Side-chain swaps in a minibinder against a winged helix-turn-helix regulator

The target is a bacterial winged helix-turn-helix transcriptional regulator.

Target sequence: MTPDAFVAIADPHRRYLLEELRRGPKTVGELASGLPVSRPAVSQHLKVLLDAGLVSAESQGTRRLYAVSGPGFLKLNIWLDQFWEG

Starting binder sequence: SVDLADFSIPALIDVFETNWLISRSLQREQAGLTGPAAKAAAAEEERNLAAFIALLKSGKATDEEIEAAIAKMPEETREKLRRFVRFLERKAQ

All structures and binding effects here are computed estimates that experiments would have to confirm.

The first variant carries S25→Q in the binder's first helix, where serine rests against target R22. This swap yields a binder predicted to be equivalent to the starting design, which remains the parent sequence. Glutamine hydrogen-bonds to the side chain and backbone of target R22, but packing elsewhere against target E19 and V68 is lost, perhaps cancelling the gain.

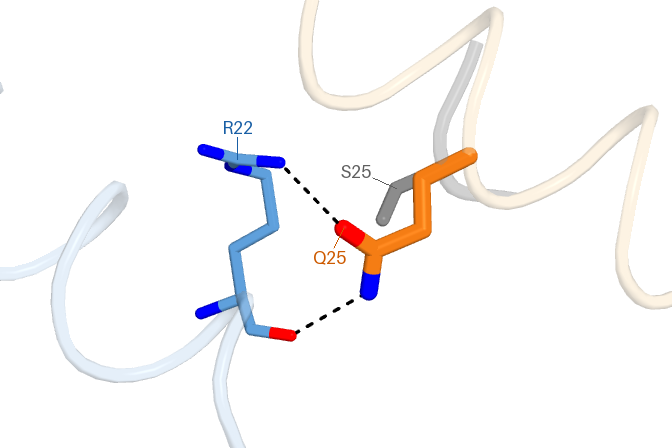
S25→Q beside target R22, with the old side chain in gray, the new one in orange and the target in blue. Dashes in these pictures mark polar contacts in a single prediction; the description keeps to bonds found in a majority of the models.

Next, F7→D changes a loop residue touching target F6, while F84→M changes a fourth-helix residue touching target W84. The predicted call is that the pair does little to binding, and neither is kept. Aspartate finds no steady partner, methionine still meets target W84, and binder V2 trades target P3 and F6 for Q82 and F83. That rearrangement may compensate for the missing loop ring.

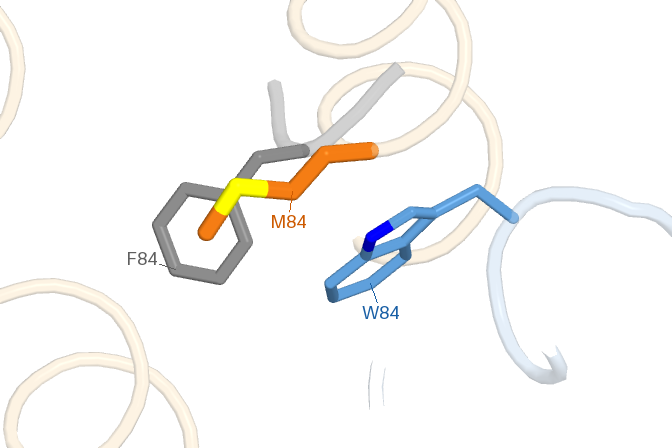
F84→M beside target W84.

L21→F alters a first-helix leucine lying against target R22, and F87→V alters a fourth-helix ring contacting target F83 and W84. The computed call for the pair is worse, so the parent sequence stands. The new phenylalanine meets target E19 instead of R22, and valine reaches only W84. Reduced aromatic packing is a plausible cause, though neither swap is tested alone.

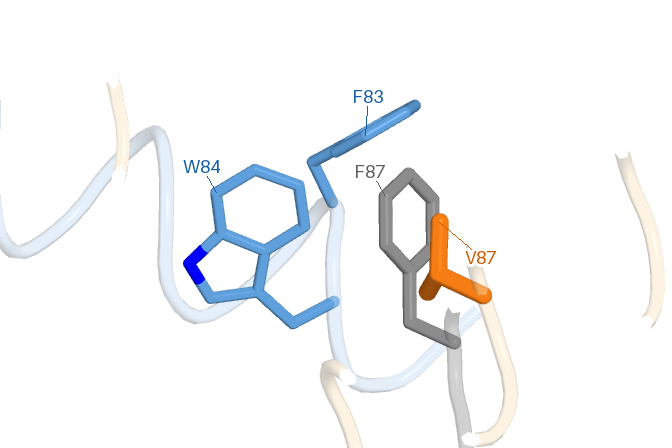
F87→V beside target F83 and W84.

I22→Q replaces a first-helix isoleucine nestled among target L18, R22, V68 and F73. Incorporating it is expected to reduce affinity sharply, and isoleucine stays. Glutamine hydrogen-bonds to the backbone of target L18 but loses V68, and binder T18 loses its hydrogen bond to target E19. One new bond probably cannot repay the cost of moving an amide from water into a largely oily pocket.

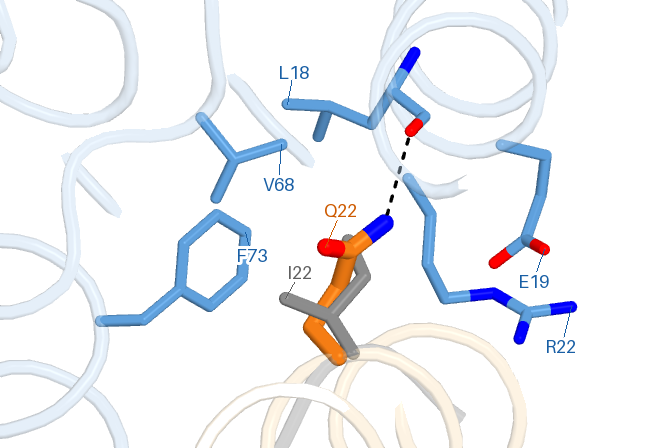
I22→Q among target L18, E19, R22, V68 and F73.

L21→D puts an acid in place of the leucine touching target R22. In silico, it should not appreciably alter affinity, and it is set aside. Aspartate touches target R22 and the like-charged E19, while hydrogen bonds from binder T18 to target E19 and binder K80 to target N77 disappear. The contacts do not explain why this costs so little.

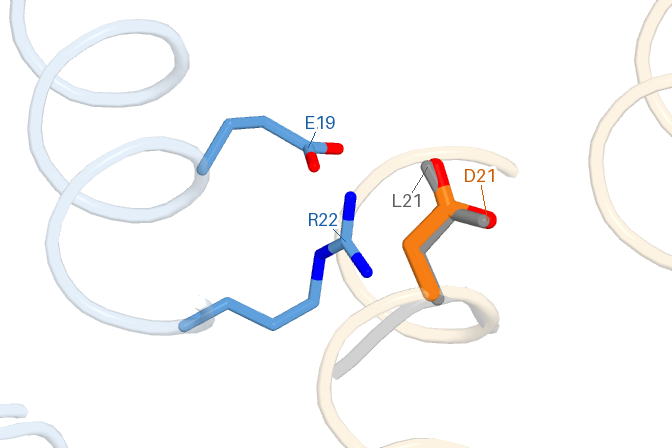
L21→D beside target E19 and R22.

D14→E lengthens a first-helix acid that forms a salt bridge with target R15. Following the swap, the binder is predicted to bind about as strongly as before, leaving the parent sequence unchanged. Glutamate still touches the arginine but forms no bridge. That ion pair may be worth little, as is common where water competes for the charges.

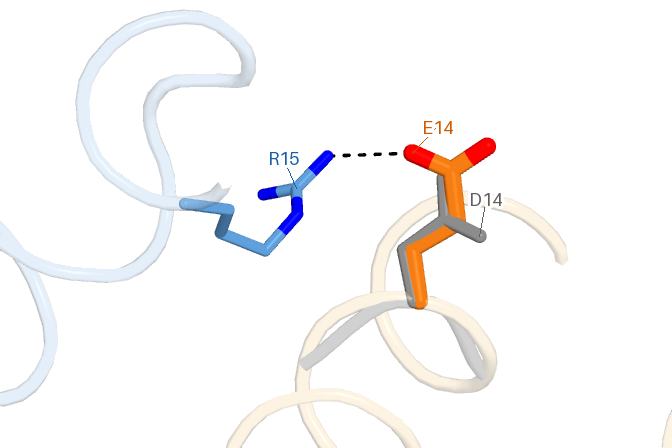
D14→E beside target R15.

L4→P changes a leucine in the binder's opening loop that contacts target F6 and F83. It yields a tighter binder in the prediction and enters the parent sequence. Proline keeps the contact with target F83. Elsewhere, binder R83 gains a salt bridge to target D81, and binder R90 a hydrogen bond to the backbone of target E85. Proline restricts backbone motion, so it may lower the cost of ordering this loop.

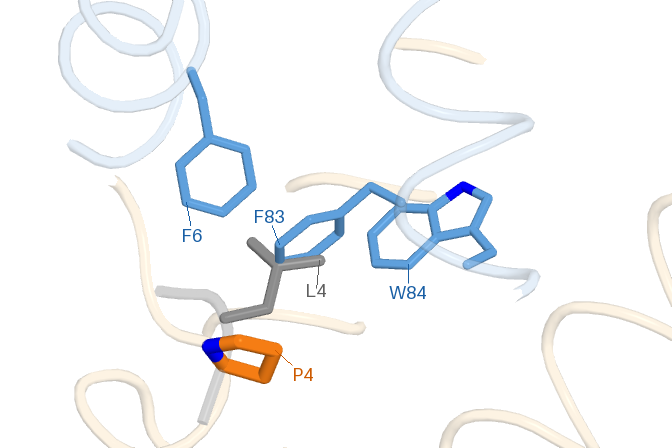
L4→P beside target F6, F83 and W84.

L12→F enlarges a first-helix residue touching target F6, while E76→D shortens a fourth-helix acid with no lasting target contact. The predicted call is reduced binding, and both are dropped. Phenylalanine still meets target F6, but binder R83 loses its bridge to target D81, and binder R90 shifts a hydrogen bond from the backbone of target W84 to that of F83. The ring may nudge the interface, although the shorter acid could also be responsible.

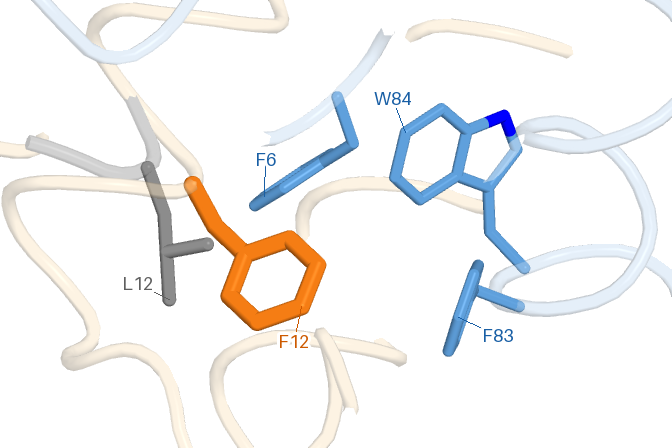
L12→F beside target F6, F83 and W84.

R90→M replaces a fourth-helix arginine that hydrogen-bonds to the backbone of target W84 and E85. The computed call is worse, so arginine remains. Methionine only grazes target G86, and binder R83 loses contacts with target D81 and W84. The end of a helix exposes carbonyl oxygens, which likely suit a positive hydrogen-bond donor better than a nonpolar side chain.

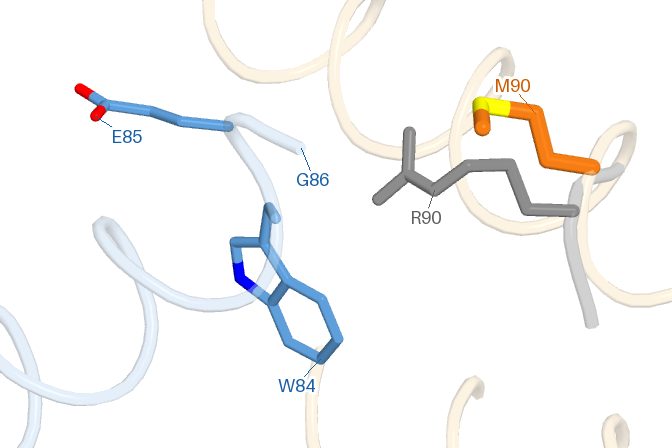
R90→M beside target W84, E85 and G86.

L12→H places histidine where leucine leans on target F6. Incorporating it is expected to boost affinity, and it joins P4 in the parent sequence. Histidine contacts target F6 and F83 and hydrogen-bonds to W84, while binder P4, F7 and V15 gain packing. A compact ring with polar nitrogens seems to suit this aromatic cluster, offering a bond that neither leucine nor phenylalanine can make.

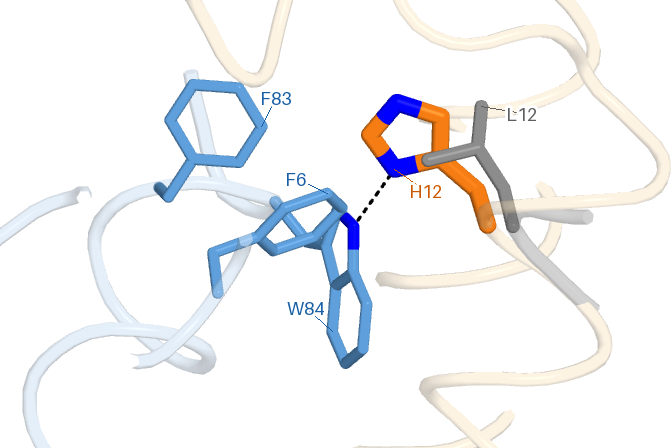
L12→H beside target F6, F83 and W84.

F84→Y adds a hydroxyl to the binder ring lying against target W84. In silico, it should lower affinity greatly, and it is not kept. Tyrosine still touches that tryptophan, but binder H12 loses its hydrogen bond to it, and binder V15 loses target L80 and W84. Since methionine is tolerated here in a paired swap, the likely trouble is fitting a hydroxyl on the tip of a rigid ring.

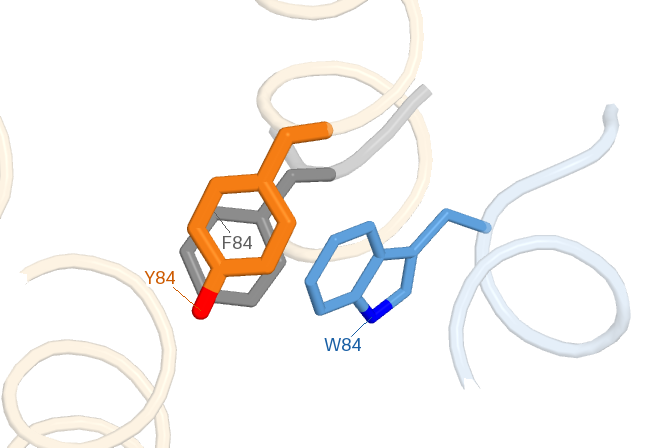
F84→Y beside target W84.

L21→I and F84→Q together change the binder residues touching target R22 and W84, respectively. Following these swaps, modelled binding is about as strong as before, and the parent sequence holds. Both new residues keep their partners, though some first-helix contacts with target E19, R22 and V68 lapse. Flexible glutamine, like methionine, may adapt where tyrosine cannot.

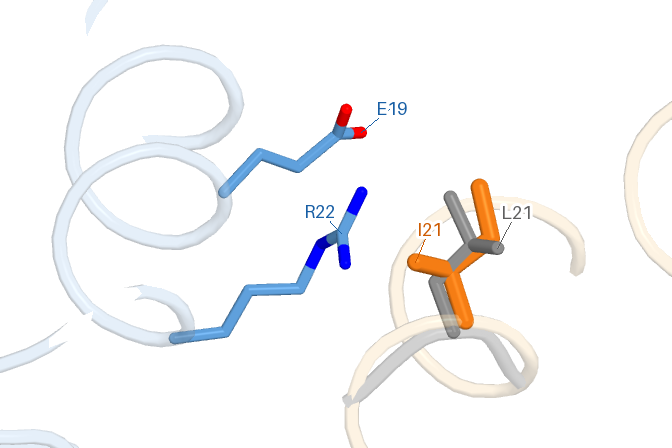
L21→I beside target E19 and R22.

D14→G removes the acid bridging to target R15, while S25→D replaces a serine now hydrogen-bonded to target R22. The pair yields a binder predicted to be tighter, and both swaps are carried forward. Glycine scarcely reaches target R15, while aspartate forms a salt bridge with R22. Packing grows at target L18 and N77 and recedes at V68. The new bridge, the room freed by glycine, or both could account for the gain.

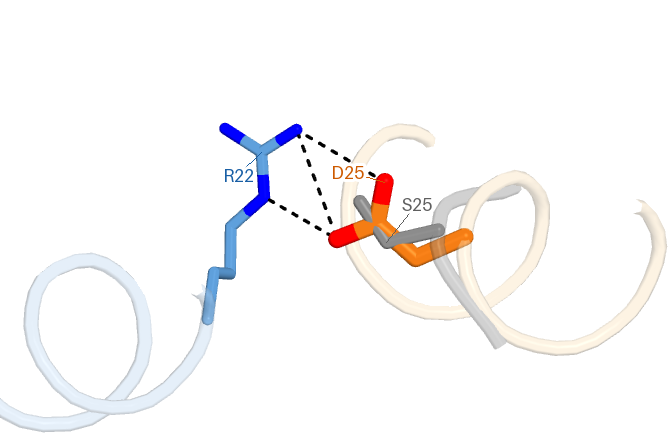
S25→D beside target R22.

V15→E changes a first-helix valine surrounded by target F6, I9, A10, L80 and W84. The predicted call is greatly reduced binding, so valine stays. Glutamate loses target L80 and W84, and the hydrogen bond from binder H12 to target W84 breaks. Burying a charge among nonpolar residues is the probable penalty.

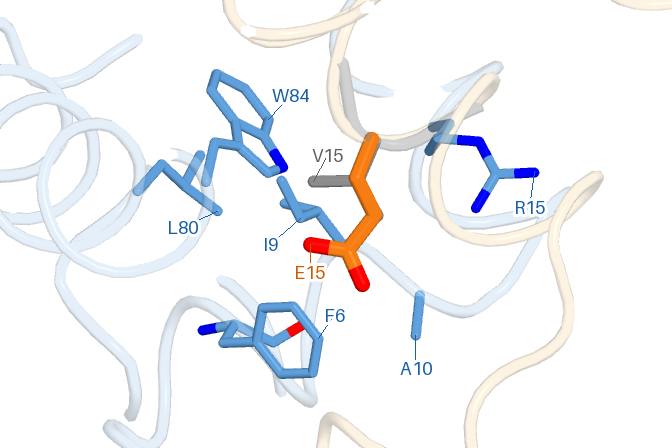
V15→E among target F6, I9, A10, R15, L80 and W84.

G14→E puts an acid where glycine just brushes target R15. The computed call is worse, and glycine is retained. Glutamate lies against the arginine, again without a salt bridge, while binder T18 and N19 lose packing on target L18 and N77. Given that the two acids perform alike earlier, glycine may help in its own right by letting the helix settle closer.

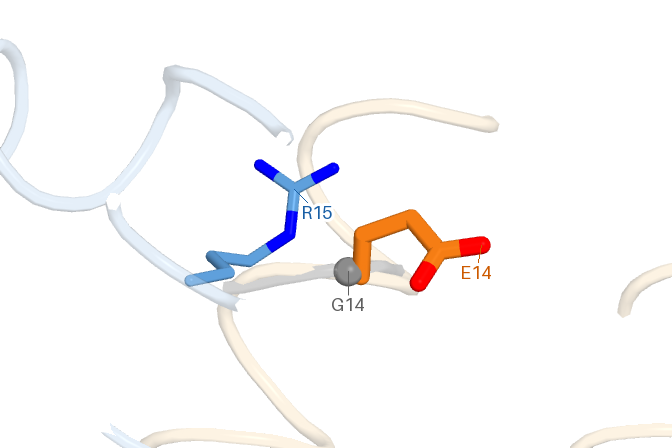
G14→E beside target R15.

N19→Q lengthens a first-helix amide that hydrogen-bonds to target N77 and touches L80. In silico, it should leave affinity about the same, and it is not adopted. Glutamine gives up that bond and lies against target L80 and W84, while binder S23 replaces binder K80 as a partner of target N77. The gains and losses appear to balance.

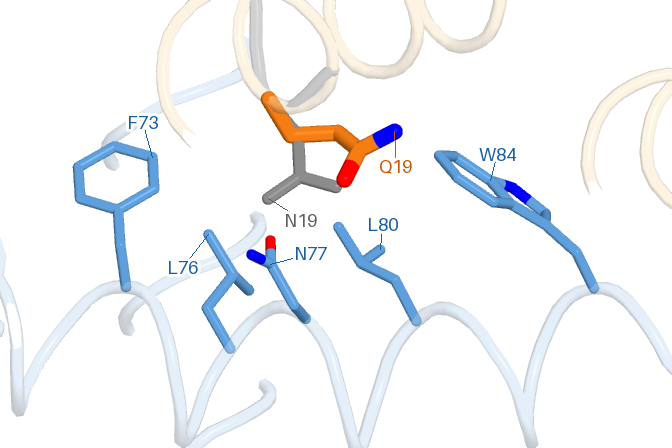
N19→Q among target F73, L76, N77, L80 and W84.

The best design overall combines L4→P, L12→H, D14→G and S25→D. It is predicted to bind far better than the starting design, and its interface is modelled with confidence.

Final binder sequence: SVDPADFSIPAHIGVFETNWLISRDLQREQAGLTGPAAKAAAAEEERNLAAFIALLKSGKATDEEIEAAIAKMPEETREKLRRFVRFLERKAQ

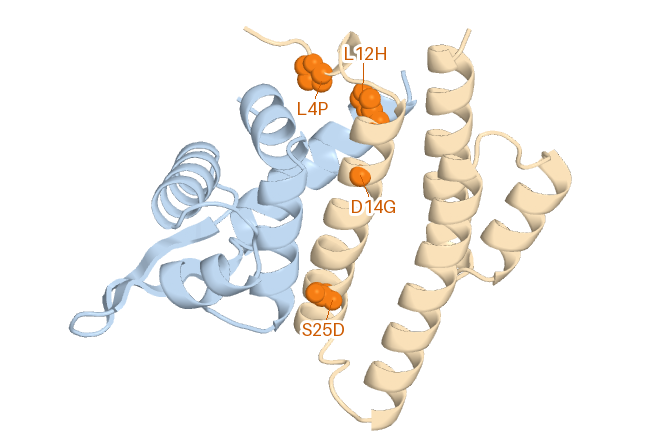
The whole final complex, with the target in pale blue, the binder in pale orange and the side chains that differ from the start as orange spheres.

The predictions favor a binder whose first helix presents nonpolar side chains to two target patches: V15 against target F6, I9, A10, L80 and W84, and I22 against target L18 and F73. Around the target's aromatic F6, F83 and W84, they favor proline at binder position 4 and a hydrogen-bonding histidine at 12, with arginine at 90 reaching the nearby target backbone. Glycine is preferred to glutamate at binder position 14. Aspartate at 25, facing target R22, and phenylalanine at 87 also belong to the favored design, though their support comes only from paired swaps.

Binder positions 19 and 21 appear more forgiving, and 84 accepts flexible replacements for phenylalanine in the pairs tried. The changes to avoid most, judging by the predicted losses, are a charge at 15, a polar amide at 22 and tyrosine at 84.